# Replacements in a nanobody against a Streptomyces serine/threonine protein kinase

Target sequence: MLSAAPATASPAPGFLAPDQLPPHASSPWRAGDVTDGLPDPEPFCMDGALPDEPGGTHHRVYGTEYDTGAVQVTVVSRTPEAAGELAARLERRAAGCAADWQAENPDGTADGQDYGTVDAGDSAHVYGVHTAPPESEHGVSLFGIAREGSTVTLVRWAQMGTLDDAPVDAFRGTTATAVHNLRH

Starting nanobody, numbered sequentially like the target: QVQLQESGGGLVQAGGSLRLSCAASGTTVKNNKMGWYRQAPGKERELVASIRLFDITKYADSVKGRFTISRDNAKNTVYLQMNSLKPEDTAVYYCAVDRGLLLPFSSKYDYWGQGTQVTVSS

In silico complex, binder last:
């Protein structure tokens, strides 16, 4: 019986392996399957910013035995120009994340940091966000946003804590690796 | 809007079994930390069981071996199977979700259900 040939898309971009995330002092990382579409819910501060292109959007979820986790979302855009616009939009969301959270949470506090570019791919940039609700745990996120050609990747690392607890140098390396993996 | 709806509570004789369900809407159960808590009259709410990413589970000592937390991602539902029930298990049982993996941490658990009563008669 002849089946319809599967849509022969370019191979899906490579995703981070669990050992390519910043090392956790007390637990190995585990990774779920690479999954079609967007994660649900969408990553912090990225609601509505990521397209869900059929066959072009994938994600992978990572975790430890603690409240440290990560997610990678990769979007293959139609053109390098569209990918550039998407990357710029995601960077604006990351840069404004603390202020946006603060506006929705007036009784808390938030702080954002721009950790600068990473020398990888066509573009790569790292941001940090700390959120402090008034009567619950503080949270910290690192965002790596990168582009190679028509492909954009977003990596978010997160746990309880503050920006002082965040493994920024290791995460810059993770972001570079995420971009390099897109070609494989 | 995130909503959690518990069901499956009721009256049961000691030694019996019940299965509680927590149907979620407005969020997924798959990637989030889900928990069951219970509160008896005059007592503090206590953790009964939790399940997090990769089905890592945790149980209160008082229920280990008798209770099992699980989830059905296709139905977006979390379960608590309660076997060998004792009168001491009588309480209102609450489902809760913590979405800190994909969203910022804002509390130990972000949202709670309304609760379902479990009454175990001697």
């Amino acid at each position: 019986m002849l089946s319809a040939a599967p849509a022969t898309a370019s191979p899906a971009p490579g995703f981070l392996a669990p050992d390519q995330l910043p090392p956790h002092a007390s637990s190995p990382w585990r990774a779920g399957d690479v999954t079609d579409g967007l994660p649900d819910p969408e990553p912090f501060c990225m609601d509505g910013a990521l397209p869900d292109e059929p066959g072009g959007t994938h994600h992978r979820v990572y975790g430890t035995e603690y409240d440290t986790g990560a997610v990678q979302v990769t979007v293959v855009s139609r053109t390098p120009e569209a990918a550039g616009e998407l990357a710029a939009r995601l960077e604006r969301r990351a840069a404004g994340c603390a202020a946006d959270w603060q506006a929705e949470n007036p009784d808390g506090t938030a702080d954002g940091q721009d950790y600068g570019t990473v020398d990888a791919g066509d573009s790569a940039h790292v941001y940090g966000v700390h959120t402090a609700p008034p009567e619950s745990e503080h949270g910290v996120s690192l965002f790596g946003i990168a582009r190679e050609g028509s492909t954009v990747t977003l990596v978010r690392w997160a746990q309880m804590g503050t920006l002082d607890d965040a493994p920024v140098d290791a995460f810059r390396g993770t972001t570079a690796t995420a971009v390099h993996n897109l070609r494989h | 809007q995130v909503q959690l709806q518990e069901s499956g509570g009721g009256l049961v004789q000691a030694g019996g079994s019940l299965r509680l369900s927590c149907a979620a809407s407005g969020t997924t159960v798959k990637n989030n930390k889900m928990g069951w808590y219970r509160q008896a009259p005059g007592k503090e709410r206590e953790l009964v069981a939790s399940i997090r990413l990769f089905d890592i589970t945790k149980y209160a000592d008082s229920v280990k071996g008798r209770f099992t937390i699980s989830r059905d991602n296709a139905k977006n539902t979390v379960y608590l199977q309660m076997n060998s029930l004792k009168p001491e298990d009588t309480a209102v049982y609450y489902c809760a979700v913590d979405r800190g993996l994909l969203l910022p941490f804002s509390s130990k658990y972000d949202y709670w259900g309304q609760g379902t009563q479990v009454t175990v008669s001697s």

All structures and effects described here came from a model, and none was tested experimentally.

## Ala32, Asp54, Glu100 and Phe102

The first variant had alanine in place of the nanobody's Asn32, aspartate for Phe54, glutamate for Gly100 and phenylalanine for Leu102. Predicted affinity fell sharply against the starting design, the initial reference, and no reliable complex emerged. Phe54, in CDR2, had rested on target Arg30, Ala31, Gly32 and Gly63. Leu102, in CDR3, had lain against target Pro39, Pro41 and Val71, with backbone hydrogen bonds to Phe44 and Arg156. Disturbing either nonpolar contact could have been costly.

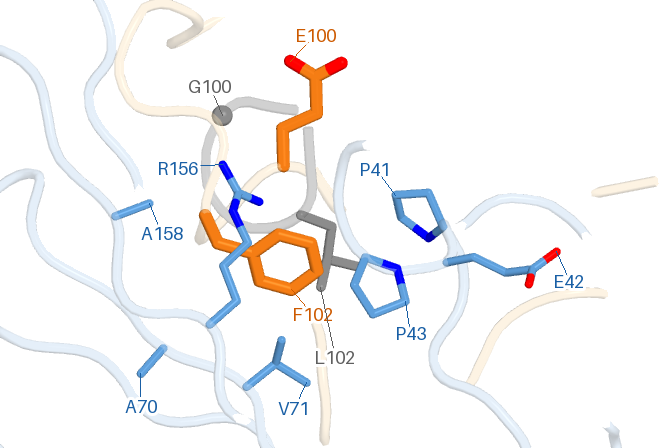
Phe102 and Glu100 near target Pro41, Val71 and Arg156, with old side chains gray, new ones orange and target residues blue. Dashes in these pictures mark polar contacts in a single prediction; the text follows the consensus of the predictions, so the two can differ.

## Ile27, Thr53, Tyr100 and Tyr104

Isoleucine in place of Thr27, threonine for Leu53 and tyrosines for Gly100 and Pro104 gave a predicted loss. The pose shifted: Tyr100 took up the contact Pro104 had made with target Phe44, and Tyr104 met target Pro133. Smaller, more polar Thr53 retained little of leucine's packing on target Val61 and Tyr62, a possible contributor.

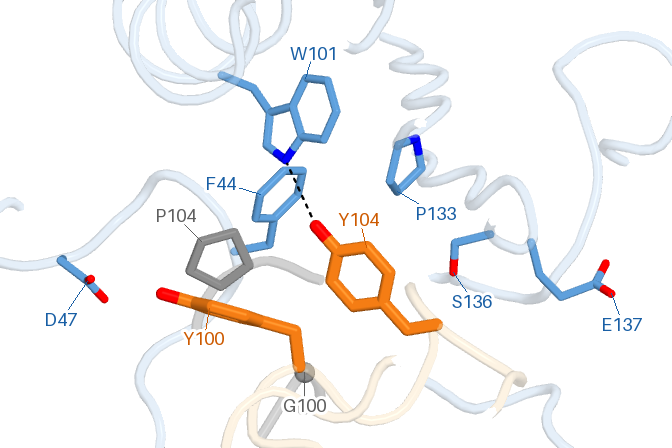
Tyr104 and Tyr100 near target Phe44 and Pro133, with the old binder overlaid on the new pose.

## Ile31, Tyr33, Ile52 and Trp102

With isoleucines in place of Asn31 and Arg52, tyrosine for Lys33 and tryptophan for Leu102, the nanobody was much less likely to bind, by the model. Isoleucine could not reproduce Arg52's salt bridge with target Asp67 or hydrogen bond to the Tyr66 backbone. Trp102, perhaps too bulky, kept only the bond to target Arg156, and Ile31 lost contact with target Val61.

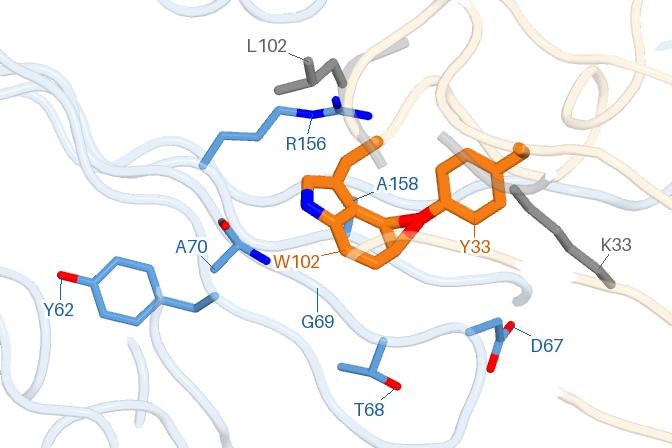
Trp102 and Tyr33 near target Asp67 and Arg156.

## Pro105

Proline in place of Phe105 left predicted affinity essentially unchanged. The CDR3 residue exchanged packing on target Asp67, Gln159 and Met160 for Glu137, His138 and Gly139, suggesting that the aromatic ring was dispensable. The starting design remained the reference.

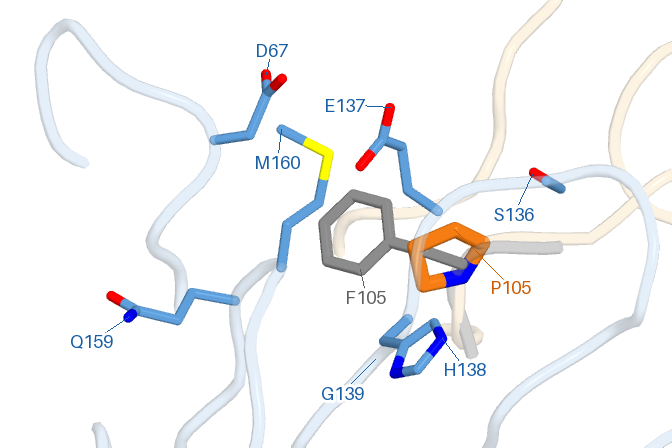
Pro105 near target Asp67, Glu137, Gly139 and Met160.

## Tyr54, Phe101, Ala102 and Arg107

Tyrosine in place of Phe54, phenylalanine for Leu101, alanine for Leu102 and arginine for Ser107 produced a large predicted loss. The model could not place this variant with confidence. Leu101 had packed against target Gly69 and Ala70, so both neighboring leucine contacts were altered, and alanine was probably too short to fill Leu102's site.

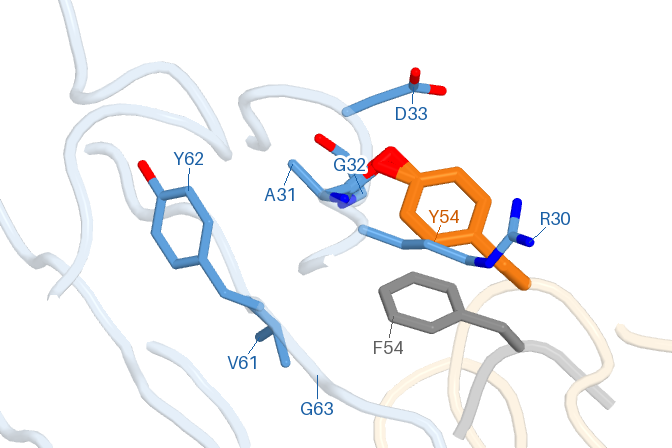
Tyr54 near target Arg30, Ala31, Gly32 and Gly63.

## Lys52, Asn98, Tyr99 and Pro105

This variant combined lysine in place of Arg52, asparagine for Asp98, tyrosine for Arg99 and proline for Phe105. Predicted affinity rose, and it became the reference. Asn98 removed a negative charge near target Asp67, plausibly relieving repulsion. Lys52 gave up arginine's contacts but bonded to the target's Glu65 backbone, Tyr99 settled on target Pro41, and CDR1 residues Thr28 and Asn32 gained hydrogen bonds to target Asp40. Proline alone had been neutral, so the gain apparently needed at least one other replacement.

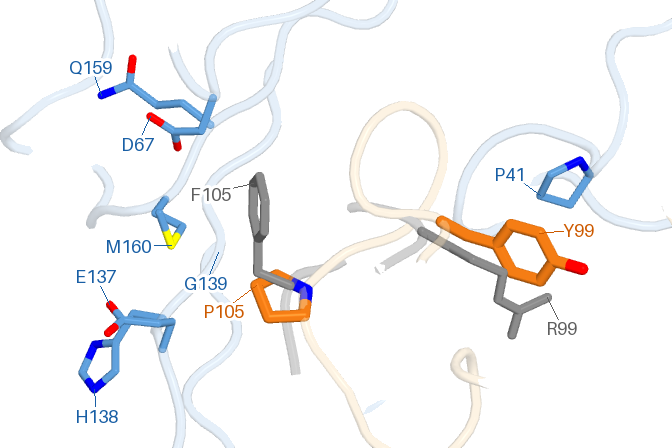
Pro105 and Tyr99 near target Pro41, Glu137 and Gly139.

## Ile102

Isoleucine in place of Leu102 lowered predicted affinity steeply. The pose moved, and the residue left target Pro39, Pro41 and Val71 for Gly69, Arg156 and Ala158, losing its backbone hydrogen bonds. Since the two side chains are isomers, shape probably mattered: isoleucine branches closer to the backbone.

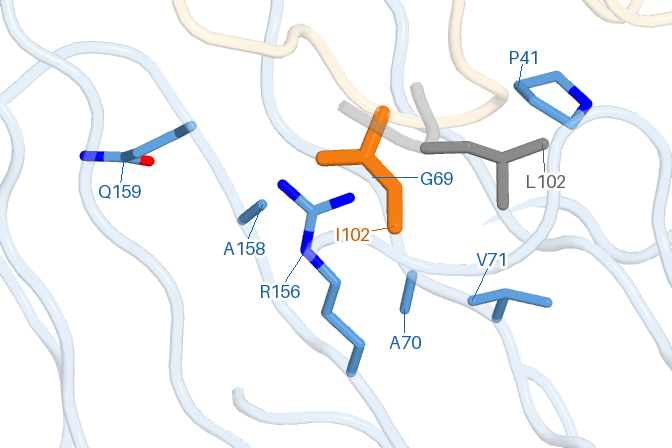
Ile102 near target Gly69, Val71, Arg156 and Ala158.

## Arg107

A large predicted loss followed from arginine in place of Ser107. Serine had no persistent target contact in the reference, and arginine only grazed target Glu135 and Ser136, forming no salt bridge. The contacts left the loss unexplained.

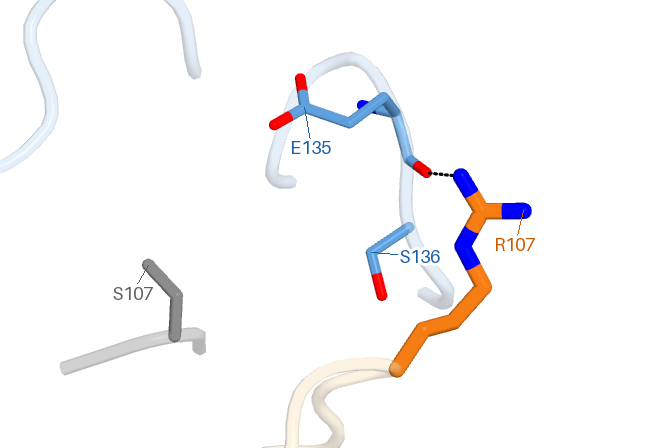
Arg107 near target Glu135 and Ser136, with the old binder overlaid on the new pose.

## Val53, Arg105, Asp106 and Met109

Valine in place of Leu53, arginine for Pro105, aspartate for Ser106 and methionine for Tyr109 made binding far less likely, by the model. Arg105 gained a hydrogen bond to target Ser136, but the shorter Val53 scarcely reached target Val61. In the shifted pose, Leu102 lost target Pro39, Pro41 and its backbone pairing with Phe44, which may have outweighed the new bond.

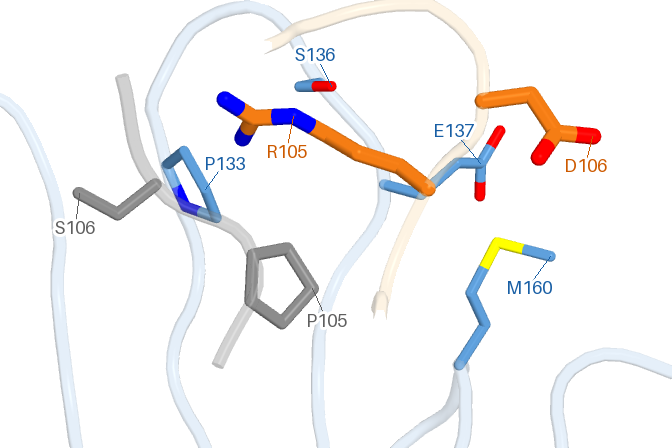
Arg105 and Asp106 near target Pro133, Ser136 and Glu137, with the old binder overlaid on the new pose.

## Arg27, Tyr32, Trp54 and Phe102

Arginine in place of Thr27, tyrosine for Asn32, tryptophan for Phe54 and phenylalanine for Leu102 caused a steep fall in predicted affinity. The contacts gave little reason for it: Arg27 formed a salt bridge with target Asp40, and all three aromatic residues kept their predecessors' partners. Thr28 did lose its bond to target Asp40, and Tyr99 its packing on target Pro41.

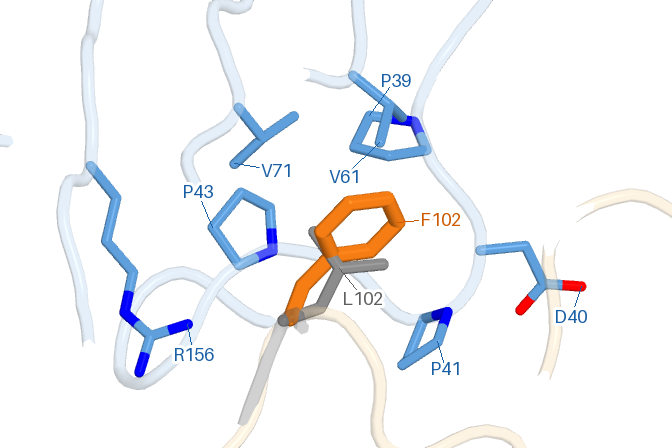
Phe102 near target Pro39, Pro41, Val61 and Val71.

## Leu56 and Asp109

With leucine in place of Ile56 and aspartate for Tyr109, predicted affinity dropped markedly. Leu56 packed more extensively, on target Arg30 and Glu65, but Thr28 and Asn32 lost their bonds to target Asp40, and Tyr99 left target Pro41. Position 109 made no stable target contact either way, so any effect there was presumably indirect.

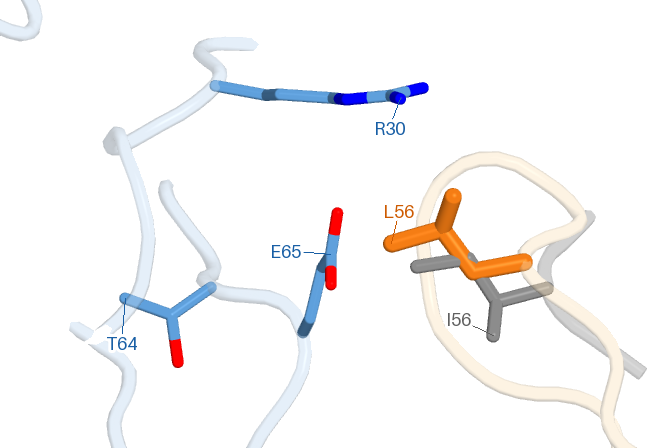
Leu56 near target Arg30, Thr64 and Glu65.

## Leu31, Arg52, Arg53 and Thr99

Leucine in place of Asn31, arginines for Lys52 and Leu53, and threonine for Tyr99 brought a large predicted loss, with no dependable binding pose. Asn31 and Leu53 had both rested on target Val61, a nonpolar partner likely ill-suited to a charged Arg53. Arginine at position 52 had been accommodated in the starting design.

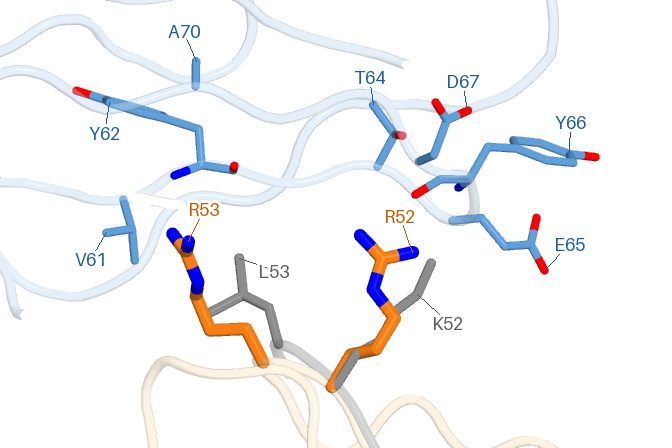
Arg52 and Arg53 near target Val61, Glu65 and Asp67, with the variant overlaid on the earlier design's pose.

## Ile29 and Gly103

Isoleucine in place of Val29 and glycine for Leu103 yielded a predicted gain and a new reference. Position 103 traded packing on target Pro41 and Phe44 for a backbone hydrogen bond to Arg156, perhaps because glycine allows conformations closed to leucine. Thr28 added a bond to target Asp40, and Ser107 one to target Glu137. Ile29 made no lasting target contact, though an indirect contribution could not be excluded.

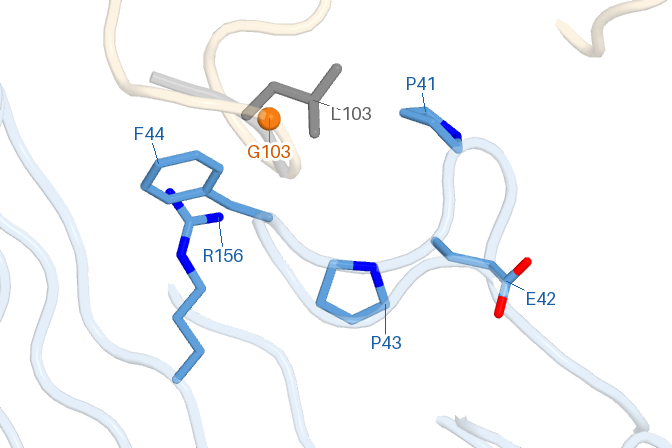
Gly103 near target Pro41, Phe44 and Arg156.

## Phe105

Restoring phenylalanine in place of Pro105 made the nanobody much less likely to bind, by the model. Proline had packed on target Gly139, Gln159 and Met160, whereas phenylalanine only brushed Gly139 and Arg156. The two had been interchangeable in the starting design, so the preference apparently depended on the intervening replacements.

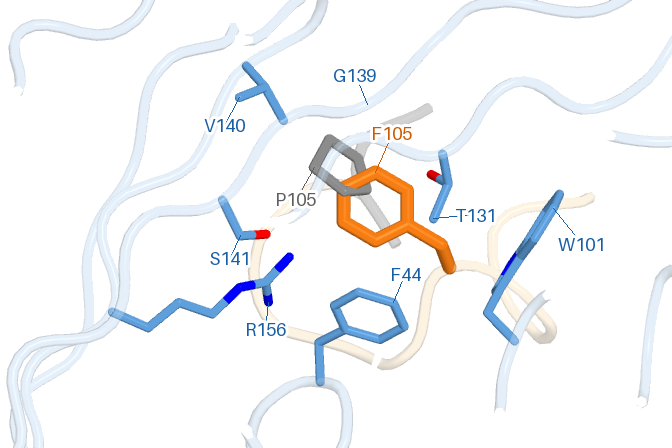
Phe105 near target Phe44, Gly139 and Arg156, with the old binder overlaid on the new pose.

## Arg99

Predicted affinity rose with arginine in place of Tyr99, and this variant became the reference. Arginine kept the packing on target Pro41 and added a salt bridge with Asp40, the likely source of the gain. In the starting design the same residue had hardly reached target Pro41, which suggested that its value also depended on context.

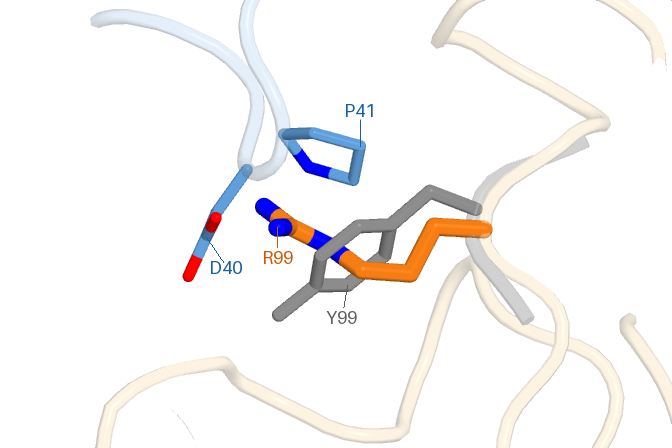
Arg99 near target Asp40 and Pro41.

## Gln103 and Tyr104

Glutamine in place of Gly103 and tyrosine for Pro104 resulted in a large predicted loss. Tyr104 bonded to target Asp67 and Arg156 and packed on Gly139, Gln159 and Met160, but abandoned Phe44. Gln103 lost glycine's bond to target Arg156. The glycine–proline pair may have supported a loop shape that the extra contacts could not make up for.

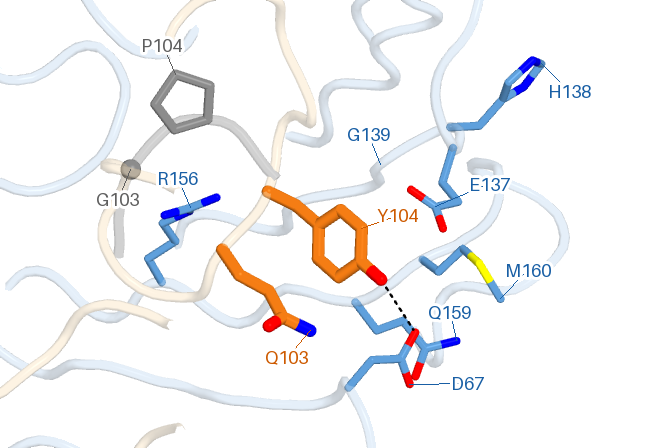
Tyr104 and Gln103 near target Asp67, Arg156 and Met160.

## Final design

The Arg99 variant was the best overall, with a confidently modelled interface and predicted affinity far above the starting design's. It carried Ile29, Lys52, Asn98, Gly103 and Pro105.

Final sequence: QVQLQESGGGLVQAGGSLRLSCAASGTTIKNNKMGWYRQAPGKERELVASIKLFDITKYADSVKGRFTISRDNAKNTVYLQMNSLKPEDTAVYYCAVNRGLLGPPSSKYDYWGQGTQVTVSS

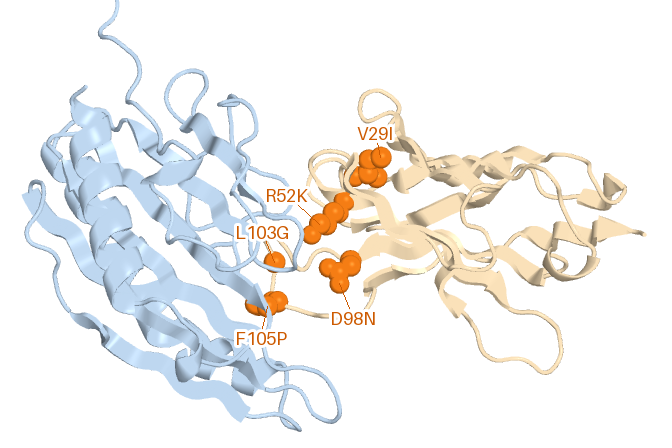
The final complex, with the target pale blue, the nanobody pale orange and side chains differing from the start as orange spheres.

## What the predictions favored

The predictions favored a CDR3 built around Leu102, lying against target Pro39, Pro41, Val61 and Val71, with backbone hydrogen bonds from positions 101–103 to target Arg156. Flexible Gly103 followed by two compact prolines suited the surface at target Phe44 and Gly139. Target Asp40 was best served by positively charged Arg99 and hydrogen bonds from Thr28 and Asn31. In CDR2, the favored design placed Lys52 along the target's Thr64–Tyr66 backbone, nonpolar Leu53 on target Val61 and aromatic Phe54 over target Arg30–Gly32.

The predictions argued against isoleucine at 102, arginine at 107 and, in the remodelled loop, phenylalanine at 105. Evidence from combined replacements also discouraged any other departure from Leu102 or Leu53, tyrosine at 104, and a negative charge at 98 beside target Asp67.